The target is Phage-Barnase-EndoU-ColicinE5/D-RelE like nuclease 3 domain-containing protein.

Target sequence: MVLTMDVQIDIKEVTIEFNEEKNLLLKETRKISFDEIIEAIDKNQILDDIEHRDKKRYLQQKILVVRVKNYVYAILYVRDKKRGVIFLKTIYPSRVLTKKYIK

Starting antibody Fv, numbered sequentially along each chain: VH: QVQLVQSGAEVKKPGASVKVSCKASGYTFTFHNINWMRQAPGQGLEWMGWINPFNGRTKYADKFQGRVTFTLDTSISTAYMELSRLRSDDTAVYYCAREDEEYGYTKAYWGQGTLVTVSS VL: DVVMTQSPLSLPVTLGQPASISCRSSQSVVSQIGKDRLHWYLQKPGQSPQLLIYKASNRASGVPDRFSGSGSGTDFTLKISRVEAEDVGVYYCMQDRHNPYTFGQGTKLEIK

Co-folded model of the target and the binder:
């Protein structure tokens, strides 16, 4: 069994922020919201936390892999360590990750 | 129809261990967390922890840390709870329950319970 | 640990009359997305607990509309508008915002 990262996002330790206009757009266009992602995170649905493959173009950006119902989403985020905040930038539904993590 | 069927009642002596099984059917076992609770006779409910069948991660209530272990056999869609170094105050009905994201990840489906009696 | 305090602990009710159960948490149970992580369960005699209300005010599927939940933060109420015989049992509030998850002591509803 492949374990996710040892350090999970703990709501007590990290505040999660996002752009509300982007959130409304995601609801309309991708039928998924940051609110749903945050609830899933709070209820222990993080599957992985990985580095962005193209670190040169996407400096300090990381990817949370989160299960919501029967699908797996990739959430692009950045950390603000000084404020104890992660900022969620966008959500991609991923057929590839869904196949990898949902059997 | 989601169903959780638990193993039968057990009688144990202090100092022993007990392992309760919870066989799931009617859904994809790895998609939903399983929680364990117990209820001493005439008493209220007490949460023991959860296991994520997808990746095997667990959380144990601090009270049980070091004495309880949650395990899985995904090939038969079954979760297990093992409690060691039993004491008389561990006498209780033990429940497994599945979380359901359609109800906000609450414990929407419960097994029938397993009575564990610890007597000297 | 978050202490969940229910009142009353014993609730004799005449059939057809309303009933009300209070639940108070020692800490806020509001999640980061502003939802109350407070739930109500009924355990009928000889049965496993069943979910009635989730996230303070949402009825689970199949739960009659005479059951309603209200409140926020630390103070919550379950109401039954007209008690029926099948409502007998022990009612528990439960929070899953903070580890460990904790239940109230239970309120035993009986027909008098």
């Amino acid at each position: 069994m492949v374990l996710t990262m040892d350090v999970q996002i703990d709501i007590k330790e990290v505040t999660i922020e996002f752009n509300e206009e982007k959130n409304l757009l995601l609801k309309e266009t991708r039928k998924i919201s940051f609110d749903e992602i945050i609830e899933a995170i709070d209820k222990n649905q993080i599957l992985d936390d990985i580095e962005h493959r193209d670190k040169k173009r996407y400096l300090q950006q990381k990817i949370l892999v989160v299960r919501v119902k029967n699908y797996v989403y990739a959430i692009l985020y950045v950390r603000d360590k000084k404020r104890g905040v992660i900022f969620l930038k966008t959500i991609y539904p991923s057929r590839v990750l869904t196949k990898k993590y949902i059997k | 129809q989601v169903q959780l069927v638990q193993s039968g009642a057990e009688v144990k002596k202090p100092g022993a261990s007990v392992k309760v099984s919870c066989k799931a059917s009617g859904y994809t076992f790895t998609f939903h967390n399983i929680n364990w609770m117990r209820q001493a006779p005439g008493q209220g409910l007490e949460w023991m922890g959860w296991i994520n069948p997808f990746n095997g991660r667990t959380k144990y209530a601090d009270k049980f840390q070091g004495r309880v272990t949650f395990t899985l056999d995904t090939s038969i869609s079954t979760a297990y709870m093992e409690l060691s170094r039993l004491r008389s105050d561990d006498t209780a009905v033990y429940y497994c329950a599945r979380e359901d994201e359609e109800y906000g990840y609450t414990k929407a489906y419960w097994g029938q319970g397993t009575l564990v009696t610890v007597s000297s | 640990d978050v202490v969940m305090t229910q009142s009353p602990l014993s609730l004799p009710v005449t059939l057809g009359q309303p009933a009300s159960i209070s639940c108070r948490s020692s800490q806020s149970v509001v999640s980061q997305i502003g939802k109350d992580r407070l739930h109500w369960y009924l355990q009928k005699p000889g049965q496993s607990p069943q979910l009635l209300i989730y996230k303070a005010s949402n009825r689970a599927s199949g739960v009659p509309d005479r059951f309603s939940g209200s409140g926020s933060g630390t103070d919550f109420t379950l109401k039954i508008s007209r008690v029926e015989a099948e409502d007998v049992g022990v009612y528990y509030c439960m929070q899953d915002r903070h580890n460990p998850y904790t239940f109230g002591q239970g309120t035993k509803l009986e027909i008098k």

Every structure and binding outcome here comes from computation rather than experiment.

## VL Asp96 and Arg97

VL Asp96 holds target Lys43 by a salt bridge and a backbone hydrogen bond, while VL Arg97 has no lasting contact. Does binding survive Asp96 to Ser and Arg97 to Met intact?

No, predicted binding weakens sharply. The mutant cannot be placed reliably on the target, so the lost charge pairing is only a likely cause.

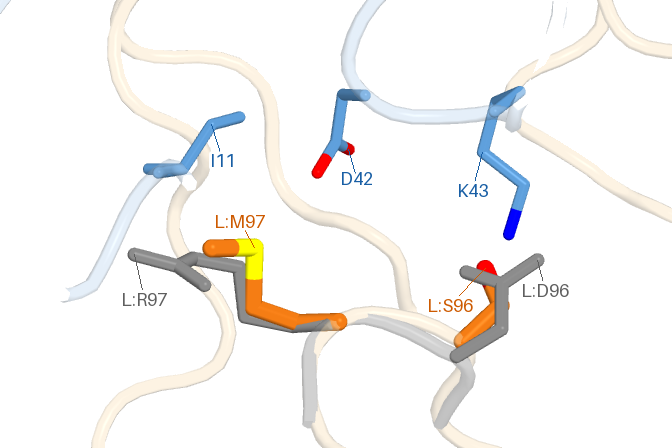
VL Asp96 to Ser and Arg97 to Met, overlaid on the earlier pose near target Asp42 and Lys43, with old side chains gray, new ones orange and target residues blue. Each close-up shows one of several predicted models, with close polar atoms joined by dashes; only those that persist from model to model count as bonds in the text.

## VH Gly56 and Tyr105

VH Tyr105 lies against target Glu39, Ala40, Lys43 and Gln45; VH Gly56 has no regular partner. How does binding shift, if at all, with Gly56 to His and Tyr105 to Arg?

It is predicted to shift far downward, and no dependable binding arrangement emerges. Target Lys43 may repel the arginine, though losing the flexible glycine could also matter.

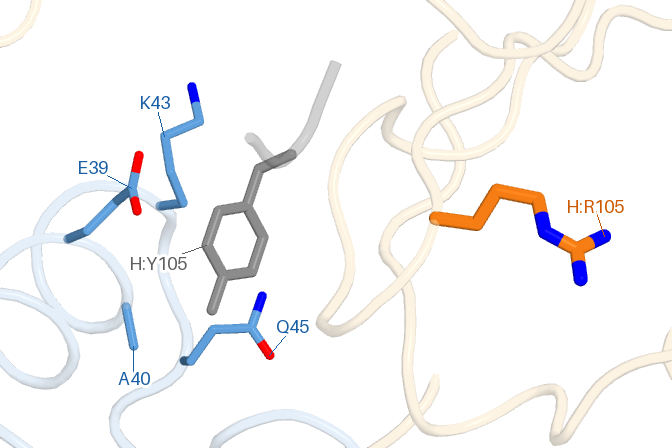
VH Tyr105 to Arg, overlaid on the earlier pose beside target Glu39, Ala40, Lys43 and Gln45.

## VH Phe54 and Asn55

VH Phe54 touches target Leu47 and Tyr101, and VH Asn55 grazes target Leu3 and Ile46. Is it true that Phe54 to Asn with Asn55 to Val binds more poorly than the running best?

No, it is predicted to bind more strongly, and both mutations are kept. Both new residues touch target Leu47, and Asn54 hydrogen-bonds to target Arg67. Hydrogen bonds also form from VH Asn33 and VL Tyr101 to target Asn44, and from VH Arg57 to the backbone of target Ile46. Exchanging the polar and hydrophobic positions may seat the loop better.

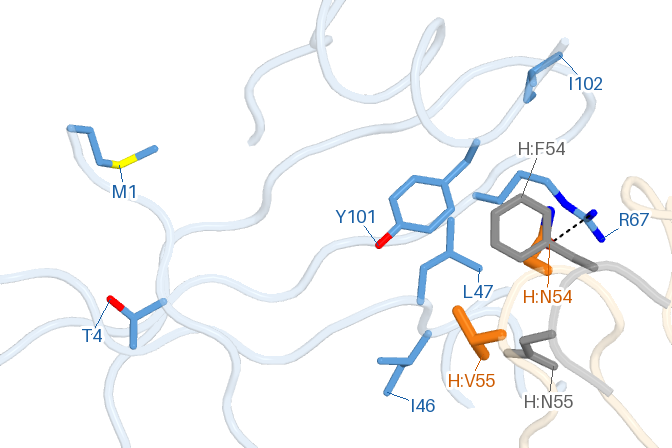
VH Phe54 to Asn and Asn55 to Val, with target Ile46, Leu47, Arg67 and Tyr101.

## VH Asn33 and VL Tyr101

VH Asn33 hydrogen-bonds to the backbone of target Asn44, and VL Tyr101 to target Lys43 and Asn44. Do Asn33 to Gly and Tyr101 to Lys improve affinity?

No, computed affinity drops steeply. Those bonds disappear, and the new lysine sits near target Lys43, probably adding repulsion to the loss.

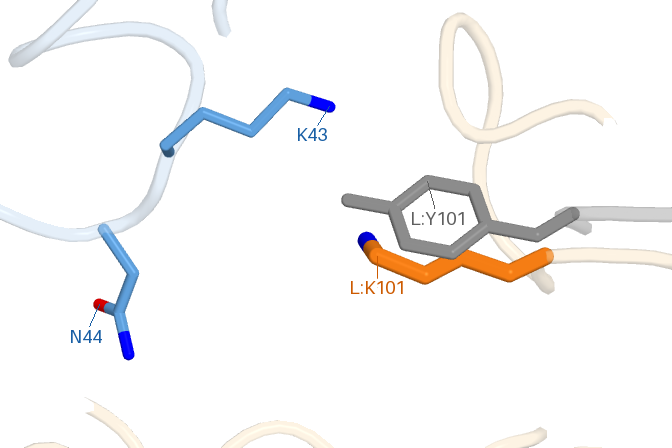
VL Tyr101 to Lys, with target Lys43 and Asn44.

## VH Gly104

VH Gly104 only brushes target Glu39. Does the Gly104 to Leu mutant bind more tightly than the running best?

No; modelled binding is much weaker. Leucine also just brushes Glu39, so the contacts do not explain the fall. The loop may need glycine's backbone freedom.

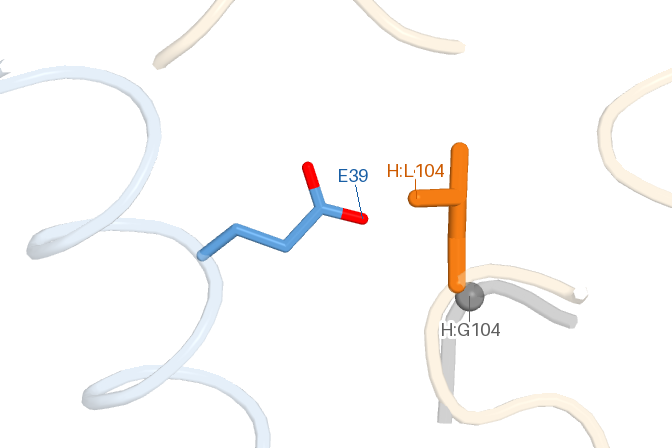
VH Gly104 to Leu, with target Glu39.

## VH Val55 and VL Gln32

VH Val55 rests on target Leu47, and VL Gln32 hydrogen-bonds to the target backbone at Val14 and Ile16. Does binding survive Val55 to Phe and Gln32 to Ile?

No, it weakens greatly in the prediction. Phe55 meets target Met5 instead, and Ile32 touches target Ile11 and Ile38. An isoleucine side chain cannot replace glutamine's hydrogen bonds, but either mutation could be responsible.

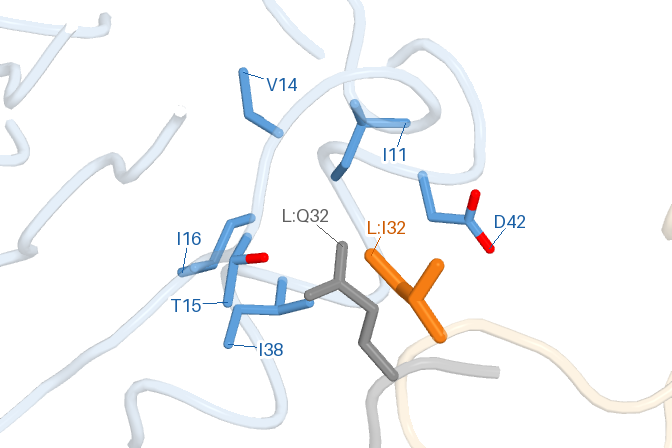
VL Gln32 to Ile, with target Ile11, Val14, Ile16 and Ile38.

## VH Phe31 and VL Lys55

VH Phe31 touches target Asn70 and Ile102, its backbone bonding to target Arg67. VL Lys55 forms a salt bridge with target Glu39. Which way does binding move with Phe31 to Tyr and Lys55 to Gly?

Predicted binding moves downward. Tyr31 still reaches Arg67 and Ile102, while Gly55 loses contact. VL Lys35 now pairs with Glu39, perhaps an imperfect substitute, and VH Asn33 releases target Asn44.

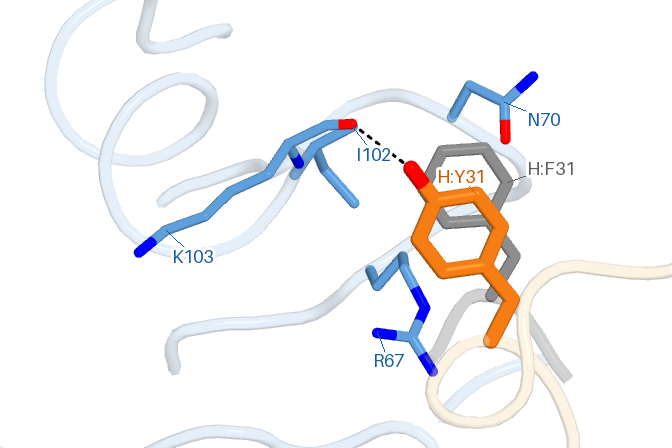
VH Phe31 to Tyr, with target Arg67, Asn70 and Ile102.

## VH Val55 and Arg57

VH Val55 contacts target Leu47, and VH Arg57 bonds to the backbone of target Ile46. Would a colleague be justified in expecting poorer binding from Val55 to Asn and Arg57 to Asn?

Yes, computed binding is poorer. Asn55 takes over the bond to Ile46, but Asn57 finds no stable partner. The missing hydrophobic contact with Leu47 is a plausible cost.

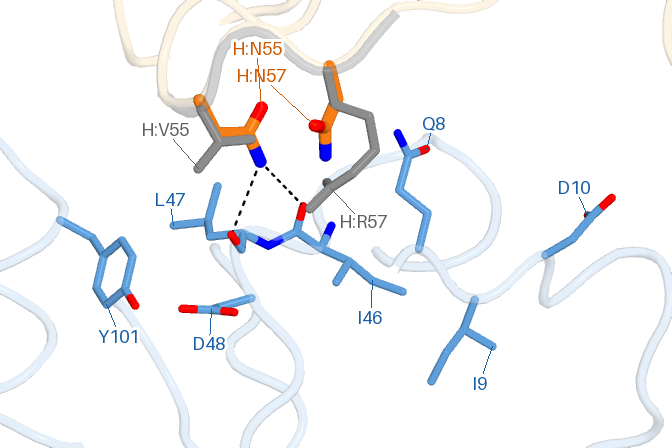
VH Val55 to Asn and Arg57 to Asn, with target Gln8, Ile46 and Leu47.

## VH Phe31 and Tyr105

VH Phe31 meets target Arg67, Asn70 and Ile102, while VH Tyr105 covers target Glu39, Ala40, Lys43 and Gln45. Do Phe31 to Val and Tyr105 to Trp raise affinity?

No, predicted affinity falls. Val31 keeps the backbone bond to Arg67, and Trp105 covers the same residues as tyrosine. VH Asn33 loses its bond to target Asn44, which may reflect a disturbed fit.

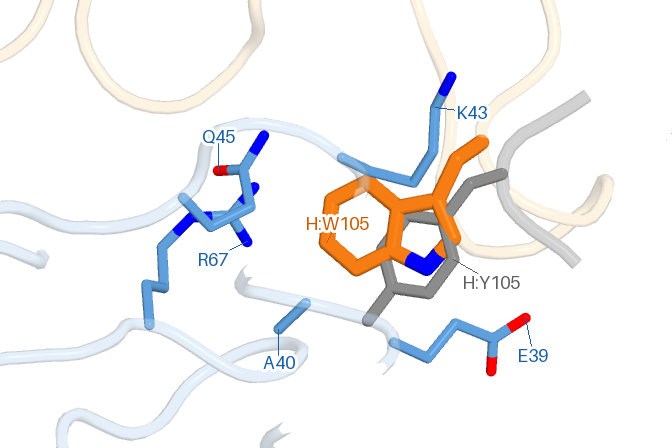
VH Tyr105 to Trp, with target Glu39, Ala40, Lys43 and Gln45.

## VH Phe31

The ring of VH Phe31 leans on target Asn70 and Ile102, and its backbone bonds to target Arg67. Does Phe31 to Asn give tighter binding than the running best?

Yes, modelled binding is tighter, and Asn31 is carried forward. The backbone bond stays, the ring's contacts go, and VH Asn54 gains a hydrogen bond to the backbone of target Tyr101. A small polar residue may suit this spot; the new bond alone is no guarantee, since it also appears in mutants that fare badly.

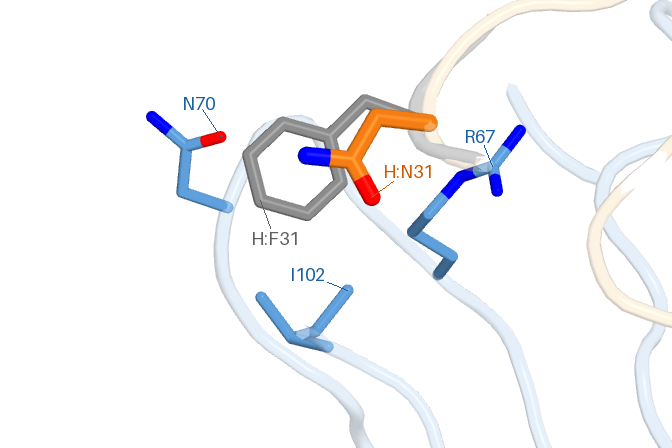
VH Phe31 to Asn, with target Arg67, Asn70 and Ile102.

## VH Glu102 and Gly104

VH Glu102 makes a salt bridge with target Lys69, and VH Gly104 skims target Glu39. Does binding come through Glu102 to Asp and Gly104 to Ile intact?

No, it is predicted to weaken severely. The shorter Asp102 loses the bridge and only grazes target Lys43, while Ile104 has no lasting contact. Both lost reach and lost flexibility may contribute.

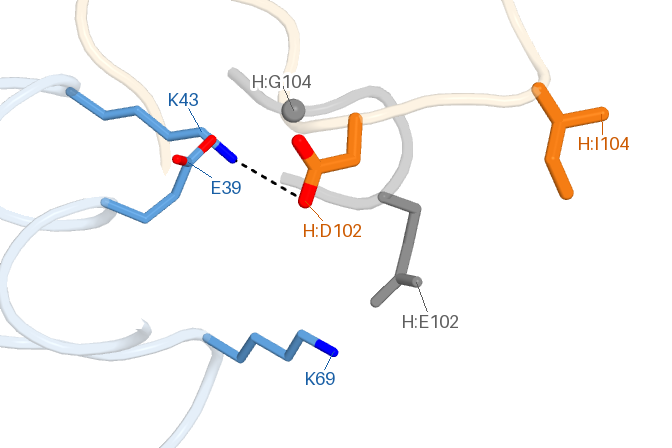
VH Glu102 to Asp and Gly104 to Ile, with target Glu39, Lys43 and Lys69.

## VH Tyr105 and VL Arg37

VH Tyr105 covers the target patch around Glu39 and Lys43, and VL Arg37 pairs with Glu39 while lying against Lys43. How does binding shift with Tyr105 to Ser and Arg37 to Tyr?

Computed binding shifts far downward. Ser105 loses touch with the target, and Tyr37 hydrogen-bonds to target Asp42. That bond probably cannot repay the loss of a broad aromatic contact and arginine's salt bridge.

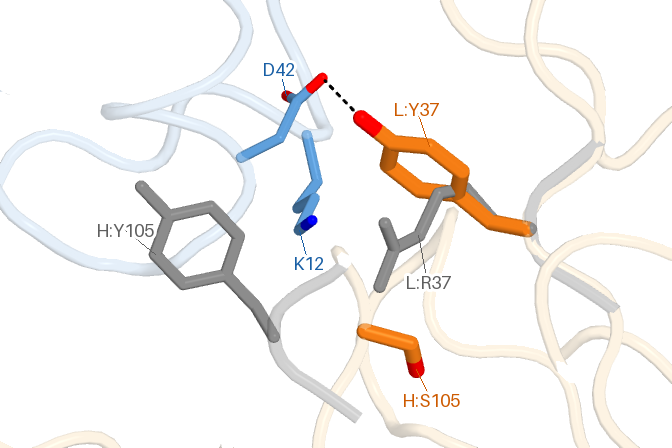
VH Tyr105 to Ser and VL Arg37 to Tyr, with target Lys12 and Asp42 and the earlier binder overlaid on the new pose.

## VH Val55

VH Val55 now nestles against target Leu47 and Tyr101. Is it true that Val55 to Phe alone binds more poorly than the running best?

Yes, predicted binding is far poorer. Phe55 keeps both neighbours and adds target Met5, so its contacts offer no clear explanation. Its bulk may nudge the binder, as VL Gln32 stops resting against target Ile16.

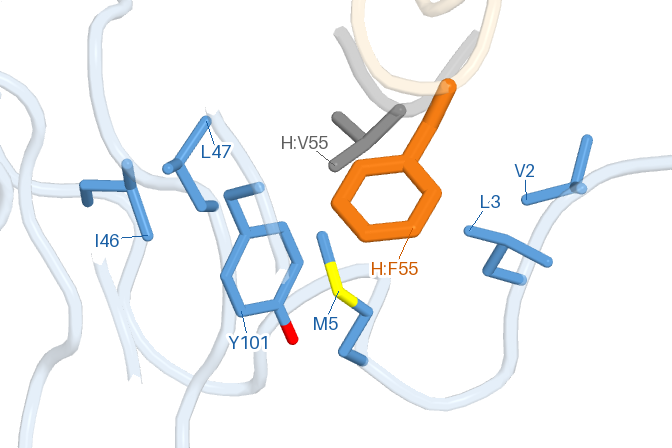
VH Val55 to Phe, with target Met5, Leu47 and Tyr101.

## VH Arg57 and Tyr105

VH Arg57 now only skirts target Val7 and Ile9, while VH Tyr105 spans target Glu39, Ala40, Lys43 and Gln45. Do Arg57 to Lys and Tyr105 to Trp improve affinity?

No, modelled affinity drops sharply. Lys57 touches Val7, Trp105 loses Ala40, and VL Asp96 and VL Tyr101 lose hydrogen bonds to Lys43. The larger ring may unsettle that network, though its effect is not isolated.

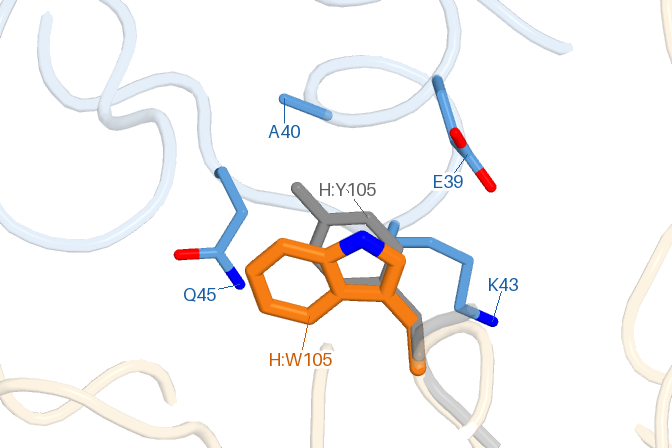
VH Tyr105 to Trp, with target Glu39, Ala40, Lys43 and Gln45.

## VH Asn31 and Arg57

VH Asn31 bonds through its backbone to target Arg67, and VH Arg57 grazes target Val7 and Ile9. Does Asn31 to Phe with Arg57 to Asn bind more tightly than the running best?

No; binding is predicted to be weaker. Phe31 regains target Asn70 and Ile102, Asn57 has no regular partner, and VH Asn33 releases target Asn44. This fits the earlier preference for asparagine at VH 31.

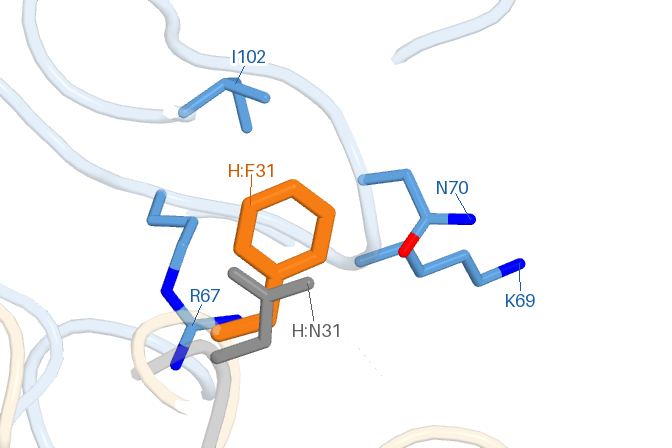
VH Asn31 to Phe, with target Arg67, Asn70 and Ile102.

## VL Ile33 and Arg37

VL Ile33 lies along the target helix at Asp35, Ile38 and Glu39, and VL Arg37 pairs with Glu39 close to target Lys43. Does binding survive Ile33 to Leu and Arg37 to Asp?

Yes, computed binding is about the same, though the running best stays unchanged. Leu33 keeps the same neighbours, and Asp37 forms a salt bridge with Lys43. Trading one charged partner for another may roughly balance out.

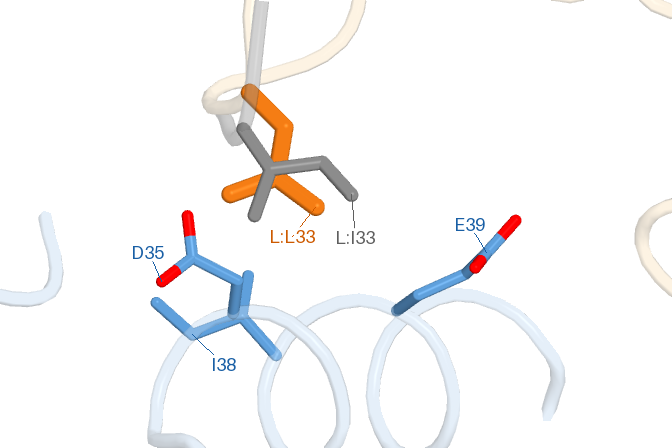
VL Ile33 to Leu, with target Asp35, Ile38 and Glu39.

## VL Arg37

VL Arg37 bridges to target Glu39 and rests against target Lys43. How does binding shift, if at all, with Arg37 to Lys?

It shifts far downward in the prediction. Lys37 pairs with target Asp42 instead and remains near Lys43, which loses hydrogen bonds to VL Asp96 and VL Tyr101. The placement of a charge seems to matter more here than its sign.

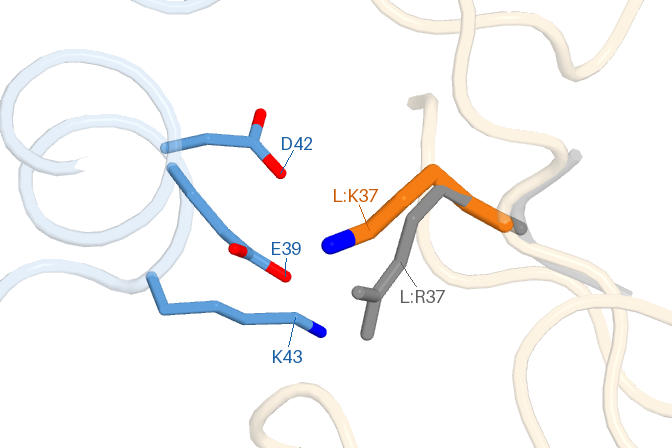
VL Arg37 to Lys, with target Glu39, Asp42 and Lys43.

## VH Arg57 and Lys107

VH Arg57 hardly reaches target Val7 and Ile9, and VH Lys107 sits near the like charge of target Lys43. Do Arg57 to Trp and Lys107 to Pro improve affinity?

Yes, predicted affinity improves, and both mutations are kept. Trp57 settles against target Leu3, Ile46 and Leu47. Pro107 has no lasting contact, but VH Glu99 gains a salt bridge with Lys43. Hydrophobic burial and relief of repulsion may both help; their shares cannot be separated.

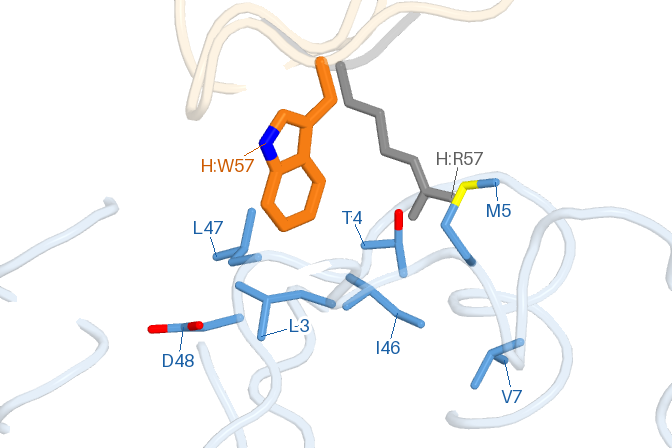
VH Arg57 to Trp, with target Leu3, Ile46 and Leu47.

## What the predictions favor

The overall best design carries VH Phe31 to Asn, Phe54 to Asn, Asn55 to Val, Arg57 to Trp and Lys107 to Pro, with VL unchanged. It is predicted to bind far better than the start, and its interface is modelled with confidence.

Its sequence: VH: QVQLVQSGAEVKKPGASVKVSCKASGYTFTNHNINWMRQAPGQGLEWMGWINPNVGWTKYADKFQGRVTFTLDTSISTAYMELSRLRSDDTAVYYCAREDEEYGYTPAYWGQGTLVTVSS VL: DVVMTQSPLSLPVTLGQPASISCRSSQSVVSQIGKDRLHWYLQKPGQSPQLLIYKASNRASGVPDRFSGSGSGTDFTLKISRVEAEDVGVYYCMQDRHNPYTFGQGTKLEIK

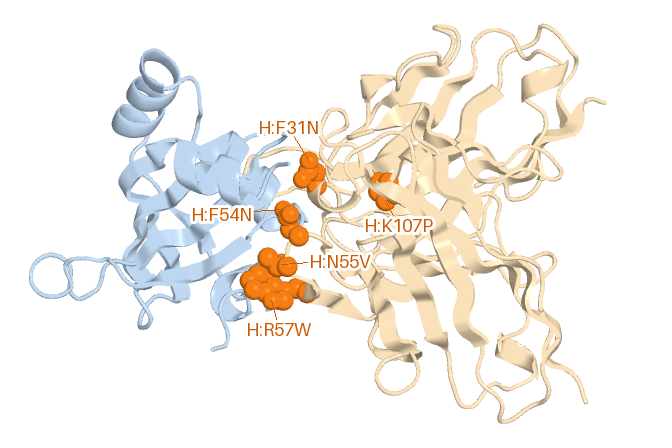
The final complex, with the target pale blue, the binder pale orange and the mutated side chains as orange spheres.

The predictions favor surrounding target Lys43 with acids at VL 96 and VH 99 and tyrosines at VH 105 and VL 101. Nearby target Glu39 takes positive partners, VL Arg37 and Lys55, while its helix accepts an aliphatic residue at VL 33. Around target Leu47, the favored combination is polar VH Asn54, compact hydrophobic Val55 and large aromatic Trp57.

Polar contacts complete the interface. VL Gln32 and VH Asn33 bond to the target backbone, VH Asn31 meets target Arg67, and VH Glu101 and Glu102 pair with target Arg67 and Lys69, respectively.

The predictions disfavor extra positive charge beside target Lys43, bulky replacements for VH Gly104 or Val55, and every tested mutant that replaces VH Tyr105. They also urge caution with conservative swaps, such as lysine for VL Arg37, that keep a charge but move it away from its partner.